The target is flagellar protein FliT from an unclassified Mariprofundus.

Target sequence: MKTSPDAVQDQISGCLKALDGLNRCIRGRNWAKLGERDRALNSAMNQLQISVEKLPNLDDNLISQLQSLNLQFRRTQRKLSSLIRAAESDIASLEKGMRKVAMIREALDG

Starting nanobody, numbered sequentially along the chain: QVQLQESGGGLVQAGGSLRLSCAASGNTYSTLVIGWYRQAPGKEREFVAAINGLGATGYADSVKGRFTISRDNAKNTVYLQMNSLKPEDTAVYYCASFFGFYWGQGTQVTVSS

The predicted pose of the binder on its target:
Amino acid sequence: MKTSPDAVQDQISGCLKALDGLNRCIRGRNWAKLGERDRALNSAMNQLQISVEKLPNLDDNLISQLQSLNLQFRRTQRKLSSLIRAAESDIASLEKGMRKVAMIREALDG
Amino acid sequence: QVQLQESGGGLVQAGGSLRLSCAASGNTYSTLVIGWYRQAPGKEREFVAAINGLGATGYADSVKGRFTISRDNAKNTVYLQMNSLKPEDTAVYYCASFFGFYWGQGTQVTVSS
Repeated sequence: MKTSPDAVQDQISGCLKALDGLNRCIRGRNWAKLGERDRALNSAMNQLQISVEKLPNLDDNLISQLQSLNLQFRRTQRKLSSLIRAAESDIASLEKGMRKVAMIREALDG
Repeated sequence: QVQLQESGGGLVQAGGSLRLSCAASGNTYSTLVIGWYRQAPGKEREFVAAINGLGATGYADSVKGRFTISRDNAKNTVYLQMNSLKPEDTAVYYCASFFGFYWGQGTQVTVSS
């Protein structure tokens, strides 16, 4: 006997769709859409969490689905974090290089 | 940010009992679904039990009838009462938010035969 299974199932499907969208952005290095897709995923996960907190029953099938979703969510968030950290490192290296170039240009112009 | 701290692990003889605690600190999502997981050496981390904000619970088949998860919302703490312990229950036990963003450091449970 299920009290609100259809709404939670729809929310799980929405989270999976958002995960797929963000994973495609990560693979494609689509910087323009990363923020939008990350926000969409986190919003969907948050709404699902709120719904799960209010369920009167946690059956085995639901727990299994949520655990699978949680693993996929964590894996995607790690990939996104790694992508961002790599980009930040590259930007820092470029900024140092630009300062060196500016110093060289000043010496040449003198 | 949520911090989770496990306690209550130790060495116990087969047939004995232990109670694990998971104290959550941080923001207001103390109503989050909290789960207990365990990992034995050389094995993958496996689900043990979960509890939601209304007190609904779920258990892995291997622990049903022996383990009980509960929560004290006033103390922001989740408990795992482990009875009739077996050597195969030996593992590092972790509490975690159900969506996996926050994990404790783990507490060792060793059940001697």

All structures and binding changes here are computed rather than measured, reflecting how a model judges each variant's interface.

## Variant 1

Q: Is the F99->D/F101->D variant predicted to bind less well than its parent, the starting nanobody?

A: Yes, far less well. In the parent's CDR3 loop, F99 rests against target M45, L48 and Q49, and F101 against target F73. With aspartates there, no reliable binding pose emerges, probably because short, charged side chains cannot cover this largely nonpolar helical surface.

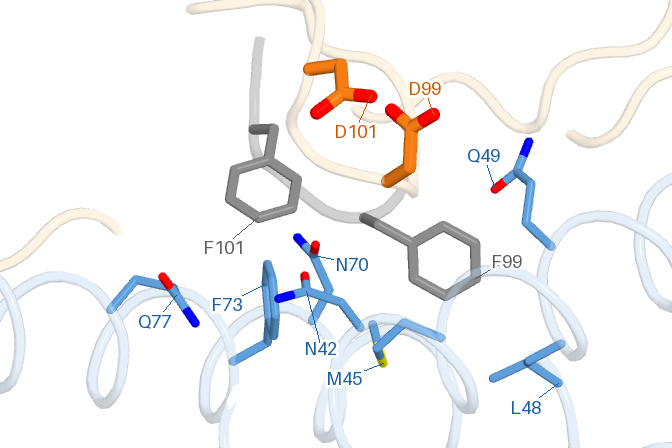
F99->D/F101->D near target M45, L48, Q49 and F73, with old side chains gray, new ones orange and target residues blue. Throughout, dashed lines are the polar contacts of just the one model drawn; a bond that most other predictions lack is treated as absent in the text.

## Variant 2

Q: Does G58->R strengthen or weaken the modelled complex?

A: It weakens it. G58, in CDR2, only grazes target L58 and I63. Arginine could in principle pair with the nearby target D60, but the variant's placement is uncertain, so the reason for the loss is unclear.

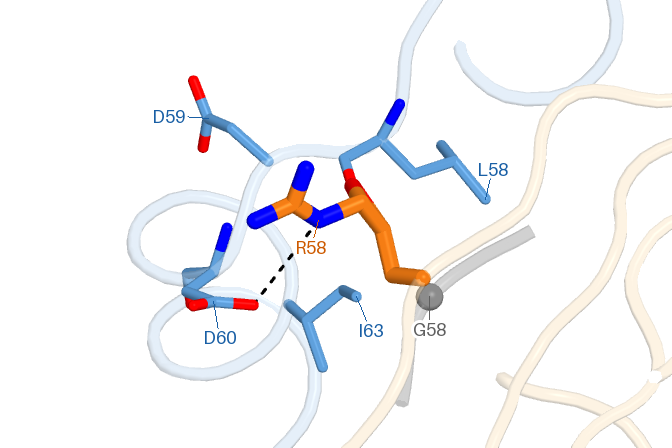
G58->R beside target L58, D59, D60 and I63.

## Variant 3

Q: How does predicted binding shift, if at all, with T31->R/G58->K?

A: It shifts upward, and this variant becomes the parent. K58 lies along target L58 and I63 and forms a salt bridge with target D60, as suits a flexible hydrocarbon chain with a positive tip. In CDR1, T31 brushed target E53, while R31 finds no lasting partner. Binder G53 and L54 also gain hydrogen bonds to the backbone of target E53. The contacts point toward lysine, though neither substitution is tested alone.

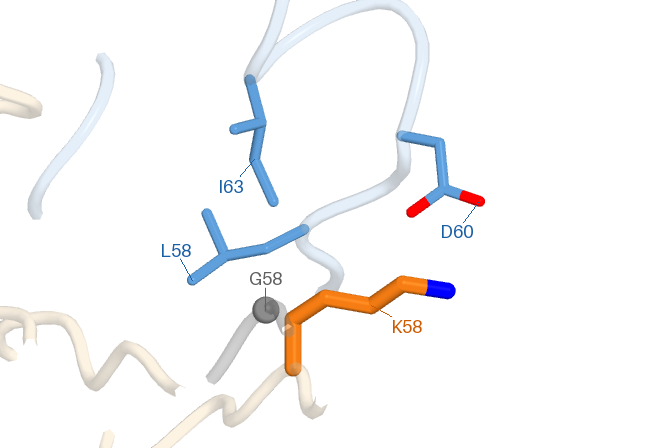
G58->K with target L58, D60 and I63.

## Variant 4

Q: Is the A56->L/Y102->S variant expected to bind less well than the parent?

A: Yes, much less well, and it finds no dependable pose. Binder A56 lightly touches the target loop from L55 to L58, and Y102 skims target R74. Leucine may crowd that loop, or the tyrosine may support CDR3, but such faint contacts settle neither possibility.

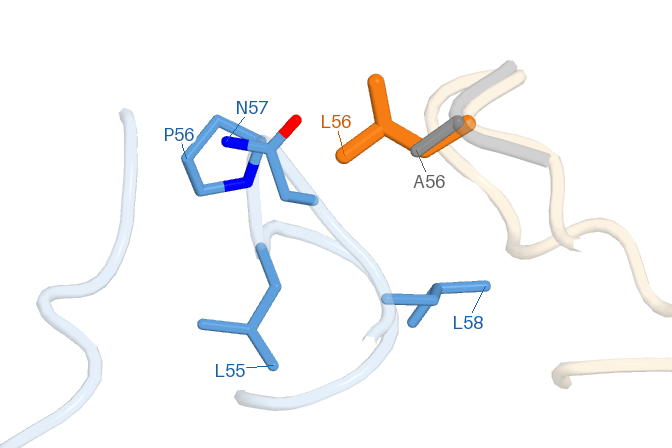
A56->L overlaid on the earlier pose, beside target L55, P56, N57 and L58.

## Variant 5

Q: Does N52->I strengthen or weaken the predicted complex?

A: It weakens it greatly. Binder N52, in CDR2, hydrogen-bonds to the backbone of target V52 and L55, where a helix gives way to a loop, and leans on target E53 and L58. Isoleucine's side chain cannot make those bonds, which probably explains why no convincing pose remains.

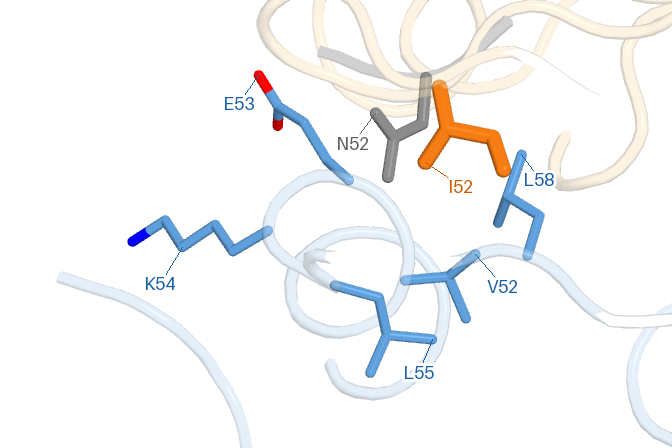
N52->I overlaid on the earlier pose, among target V52, E53, L55 and L58.

## Variant 6

Q: Can you tell me how modelled binding shifts, if at all, with G53->H?

A: It shifts sharply downward, with no trustworthy pose. Binder G53 makes a backbone-to-backbone hydrogen bond with target E53. Glycine allows close approaches and unusual backbone angles, and histidine may deny CDR2 either one.

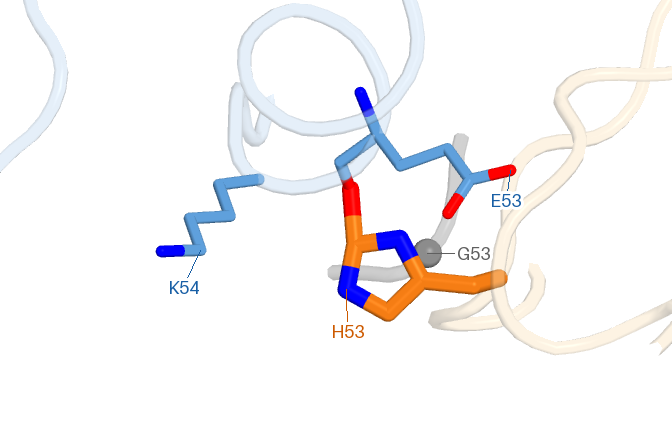
G53->H next to target E53 and K54.

## Variant 7

Q: Does the model have L54->F/F98->V binding less well than the parent?

A: Yes, far less well, with no settled pose. Binder L54 contacts target K2 and K54 and bonds to the backbone of target E53. Binder F98 covers target L48, Q49, V52 and L66, and its backbone bonds to target N70. Valine may be too small for that patch, or phenylalanine too bulky at 54.

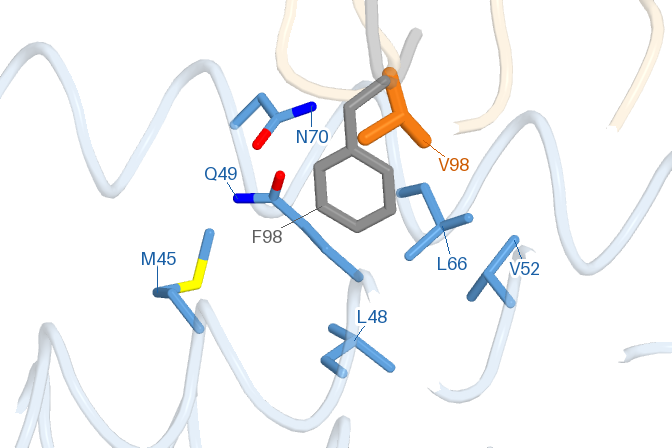
F98->V overlaid on the earlier pose, facing target L48, Q49, V52 and L66.

## Variant 8

Q: Is Y29->S/F98->L predicted to strengthen or weaken the complex?

A: To weaken it. Binder Y29 touches target I50, whereas serine makes no consistent contact. L98 sits against target I63 and L66, giving up the ring's contacts with target L48, Q49 and V52 and the backbone bond to N70. Either lost ring could account for the decline.

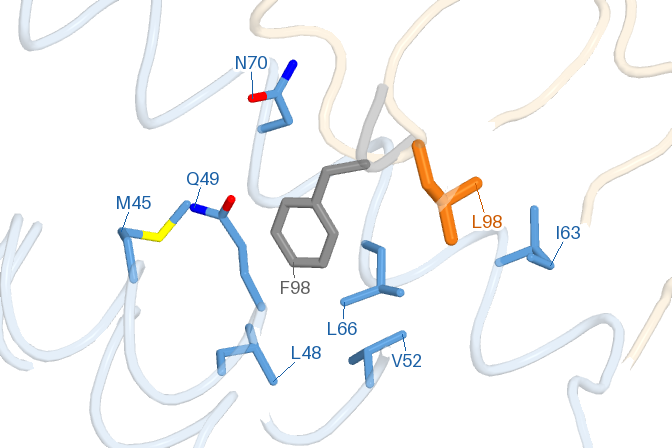
F98->L amid target L48, Q49, V52, I63, L66 and N70.

## Variant 9

Q: Which way, if either, does predicted binding shift with V33->A?

A: It shifts upward, making this the new parent. In CDR1, V33 presses on target V52. Alanine gives up that contact, but its backbone hydrogen-bonds to target E53, and binder G53 gains a further bond to the same glutamate. The smaller side chain probably lets both loops settle around E53.

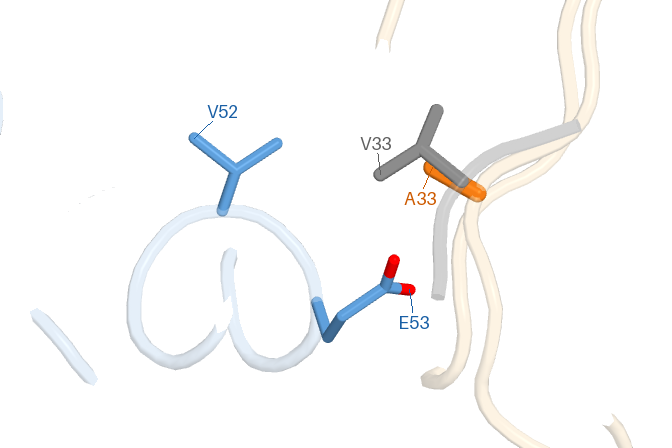
V33->A beside target V52 and E53.

## Variant 10

Q: Is the G100->S/Y102->R variant predicted to bind less well than the parent?

A: No, about as well, and the parent is retained. The backbone bond at binder position 100 moves from target R74 to N70, and R102 loses the tyrosine's faint touch on R74. Binder F98 and F99 gain nonpolar contacts, while hydrogen bonds to target E53 and Q67 are lost, so the changes may cancel.

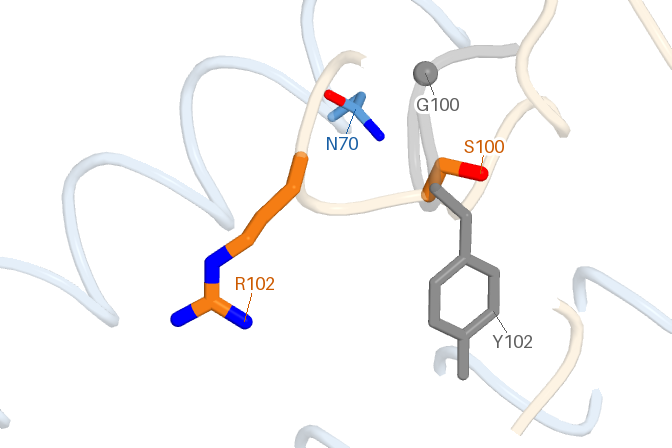
G100->S/Y102->R with target N70, the old binder overlaid on the new pose.

## Variant 11

Q: Does N52->Q/F99->I strengthen or weaken the computed complex?

A: It weakens it severely, leaving no reliable pose. Glutamine keeps the amide of binder N52 but may overshoot the backbone of target V52 and L55. Isoleucine removes the F99 ring, which in this parent lies against target L58, I63 and L66. Either change could be responsible.

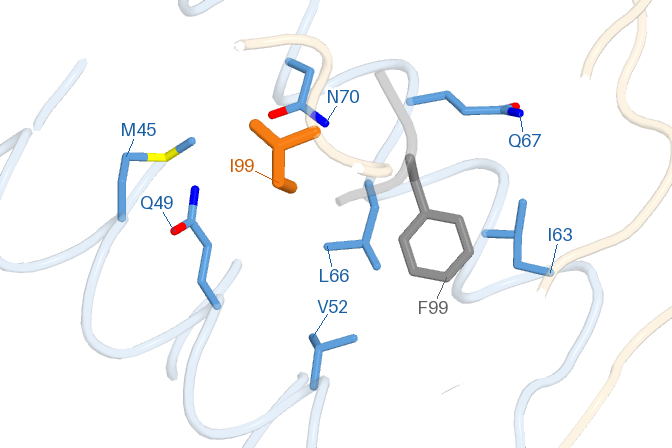
F99->I overlaid on the earlier pose, near target V52, I63, L66 and N70.

## Variant 12

Q: Could you say how expected binding shifts, if at all, with K58->R/F98->W?

A: It shifts far downward, and the pose is uncertain. Binder K58 runs along target L58, D59 and I63 to pair with D60, while F98 fits against target L48, Q49, V52 and L66. Both replacements keep the general chemistry but add bulk, so shape may be the problem. Arginine at 58 was also unfavorable in variant 2.

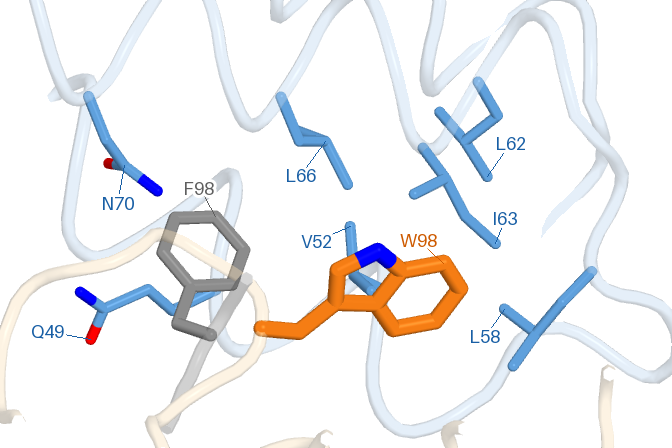
F98->W overlaid on the earlier pose, near target Q49, V52, L66 and N70.

## Variant 13

Q: Is L32->K/L54->V modelled to bind less well than the parent?

A: No, it is predicted to bind better and becomes the parent. Binder V54 keeps the backbone bond to target E53 and the contact with target K54, while binder A56 takes over the contact with target P56. K32, like the leucine, only grazes target E53. Charge attraction or a neater CDR2 fit might help, but the contacts explain little.

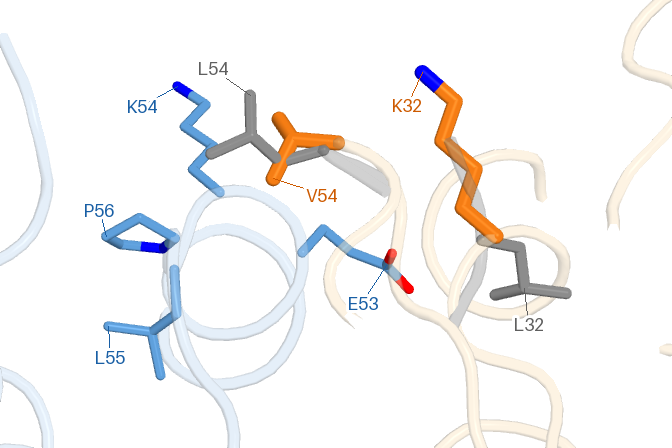
L32->K/L54->V near target E53, K54 and P56.

## Variant 14

Q: Does A33->T/F99->I strengthen or weaken the predicted complex?

A: It weakens it, even though binder T33 adds a side-chain hydrogen bond to target E53. I99 keeps target L66 but trades L58 and I63 for L48, Q49 and V52, and loses the backbone bond to target N70. Binder F98 in turn leaves target L48 and Q49. This CDR3 rearrangement may be costly, as may restoring a branched side chain at 33.

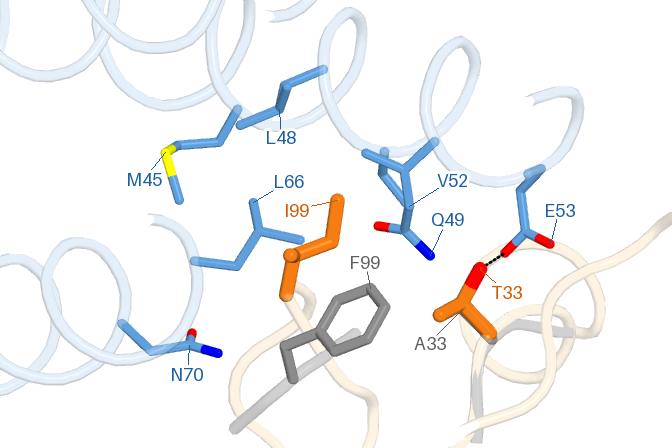
A33->T/F99->I with target L48, Q49, V52, E53 and L66, the old binder overlaid on the new pose.

## Variant 15

Q: How does computed binding shift, if at all, with A33->R/F101->I?

A: It shifts steeply downward, with no credible pose. Arginine puts a long side chain where the binder's backbone approaches target E53. Isoleucine removes the F101 ring from target M45, N70 and F73 and may disturb the backbone bond to target R74. Crowding and lost aromatic contact are both plausible causes.

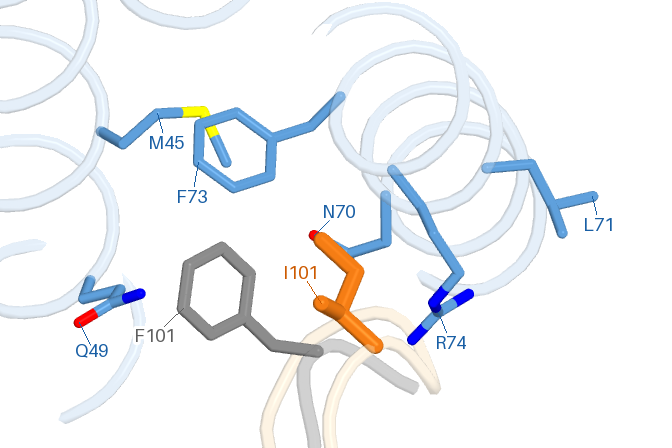
F101->I overlaid on the earlier pose, near target M45, N70, F73 and R74.

## Variant 16

Q: Is the I34->M/F98->Y variant expected to bind less well than the parent?

A: No, better, and it takes over as the parent. Binder Y98 stays against target Q49 and V52 and keeps the backbone bond to N70, but leaves target L48 and L66. Its hydroxyl may suit this partly polar edge of the patch. Neither residue at binder position 34 steadily touches the target, so any effect there is probably indirect. The contacts offer no clear reason for the gain.

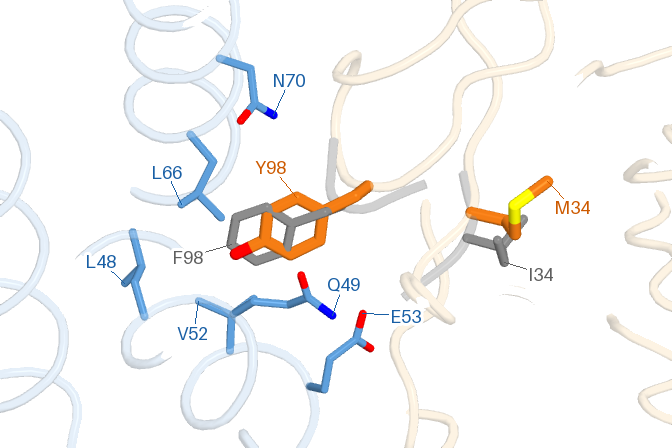
I34->M/F98->Y with target Q49, V52, L66 and N70.

## Variant 17

Q: Is Y98->F/F101->Y predicted to strengthen or weaken the complex?

A: To weaken it greatly. Binder F98 moves from target Q49 and V52 to I63 and loses its bond to N70. Y101 lies against target F73 and R74, but without the parent's N70 contact or backbone bond to R74. Framework Y37 also loses its hydrogen bond to target Q67. Moving the hydroxyl between rings appears to disrupt the seating of CDR3.

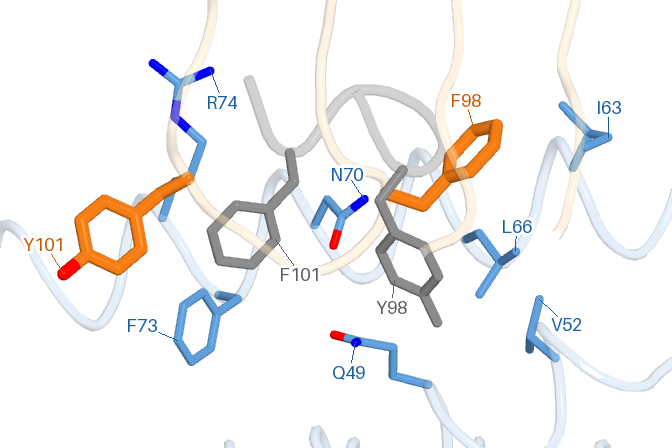
Y98->F/F101->Y among target Q49, V52, I63, N70, F73 and R74.

## Variant 18

Q: Can you tell me how predicted binding shifts, if at all, with K58->G/Y98->F?

A: It shifts downward. Glycine gives up lysine's packing along target L58, D59 and I63. Binder F98 again leaves target Q49 and V52, now for I63, L66 and Q67, while binder F99 loses target I63 and its bond to N70. The repeated drift suggests that tyrosine helps position CDR3, though this reversal is never tested alone.

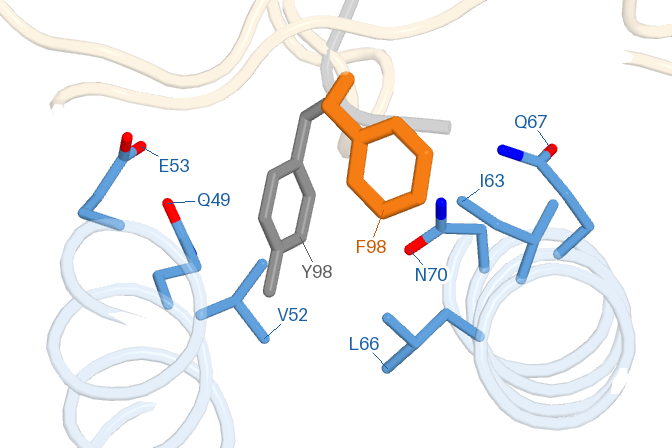
Y98->F near target Q49, V52, I63, L66 and Q67.

## Variant 19

Q: Is the N52->D variant predicted to bind less well than the parent?

A: Yes, far less well, with no dependable pose. Aspartate matches the size of binder N52 but cannot donate hydrogen bonds to the backbone of target V52 and L55, and it brings negative charge beside target E53. Together with the isoleucine and glutamine variants, this suggests a need for a short amide.

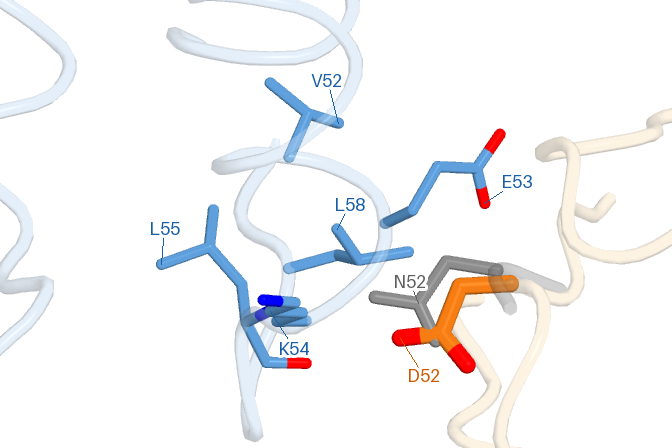
N52->D overlaid on the earlier pose, beside target V52, E53 and L55.

## The resulting design

Variant 16 is the best overall, carrying T31->R/L32->K/V33->A/I34->M/L54->V/G58->K/F98->Y. It is predicted to bind far better than the starting nanobody, with a confidently modelled interface.

Final sequence: QVQLQESGGGLVQAGGSLRLSCAASGNTYSRKAMGWYRQAPGKEREFVAAINGVGATKYADSVKGRFTISRDNAKNTVYLQMNSLKPEDTAVYYCASYFGFYWGQGTQVTVSS

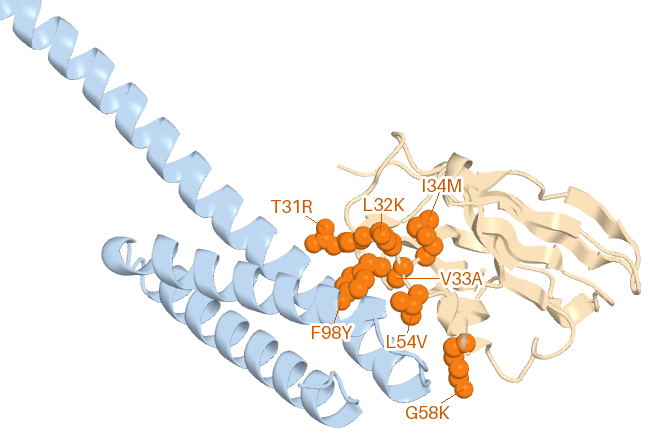
The final complex, with the target pale blue, the binder pale orange and side chains that differ from the start as orange spheres.

## What the target wants

Around target E53 and the following loop, the predictions favor a close fit built on hydrogen bonds. That means binder N52 for its short amide, G53 for its compactness and a small alanine at 33. Binder V54 and A56 rest against target K54 and P56, and lysine at 58 follows target L58, D59 and I63, although its salt bridge to D60 does not persist.

Across the target's helices, the predictions favor aromatic rings in CDR3: Y98 against target Q49 and V52, F99 against V52, I63 and L66, and F101 against N70 and F73. Their backbones bond to target N70 or R74. Binder R31 and Y37 add hydrogen bonds to target Q49 and Q67, respectively.

The predictions disfavor replacing binder N52, adding bulk at 33, 53 or 56, arginine at 58, and acidic or aliphatic replacements for the CDR3 rings. Even tryptophan at 98 and tyrosine at 101 appear only in much poorer variants. Many of these warnings come from paired substitutions, so the firmest lessons are the single changes at 33, 52, 53 and 58.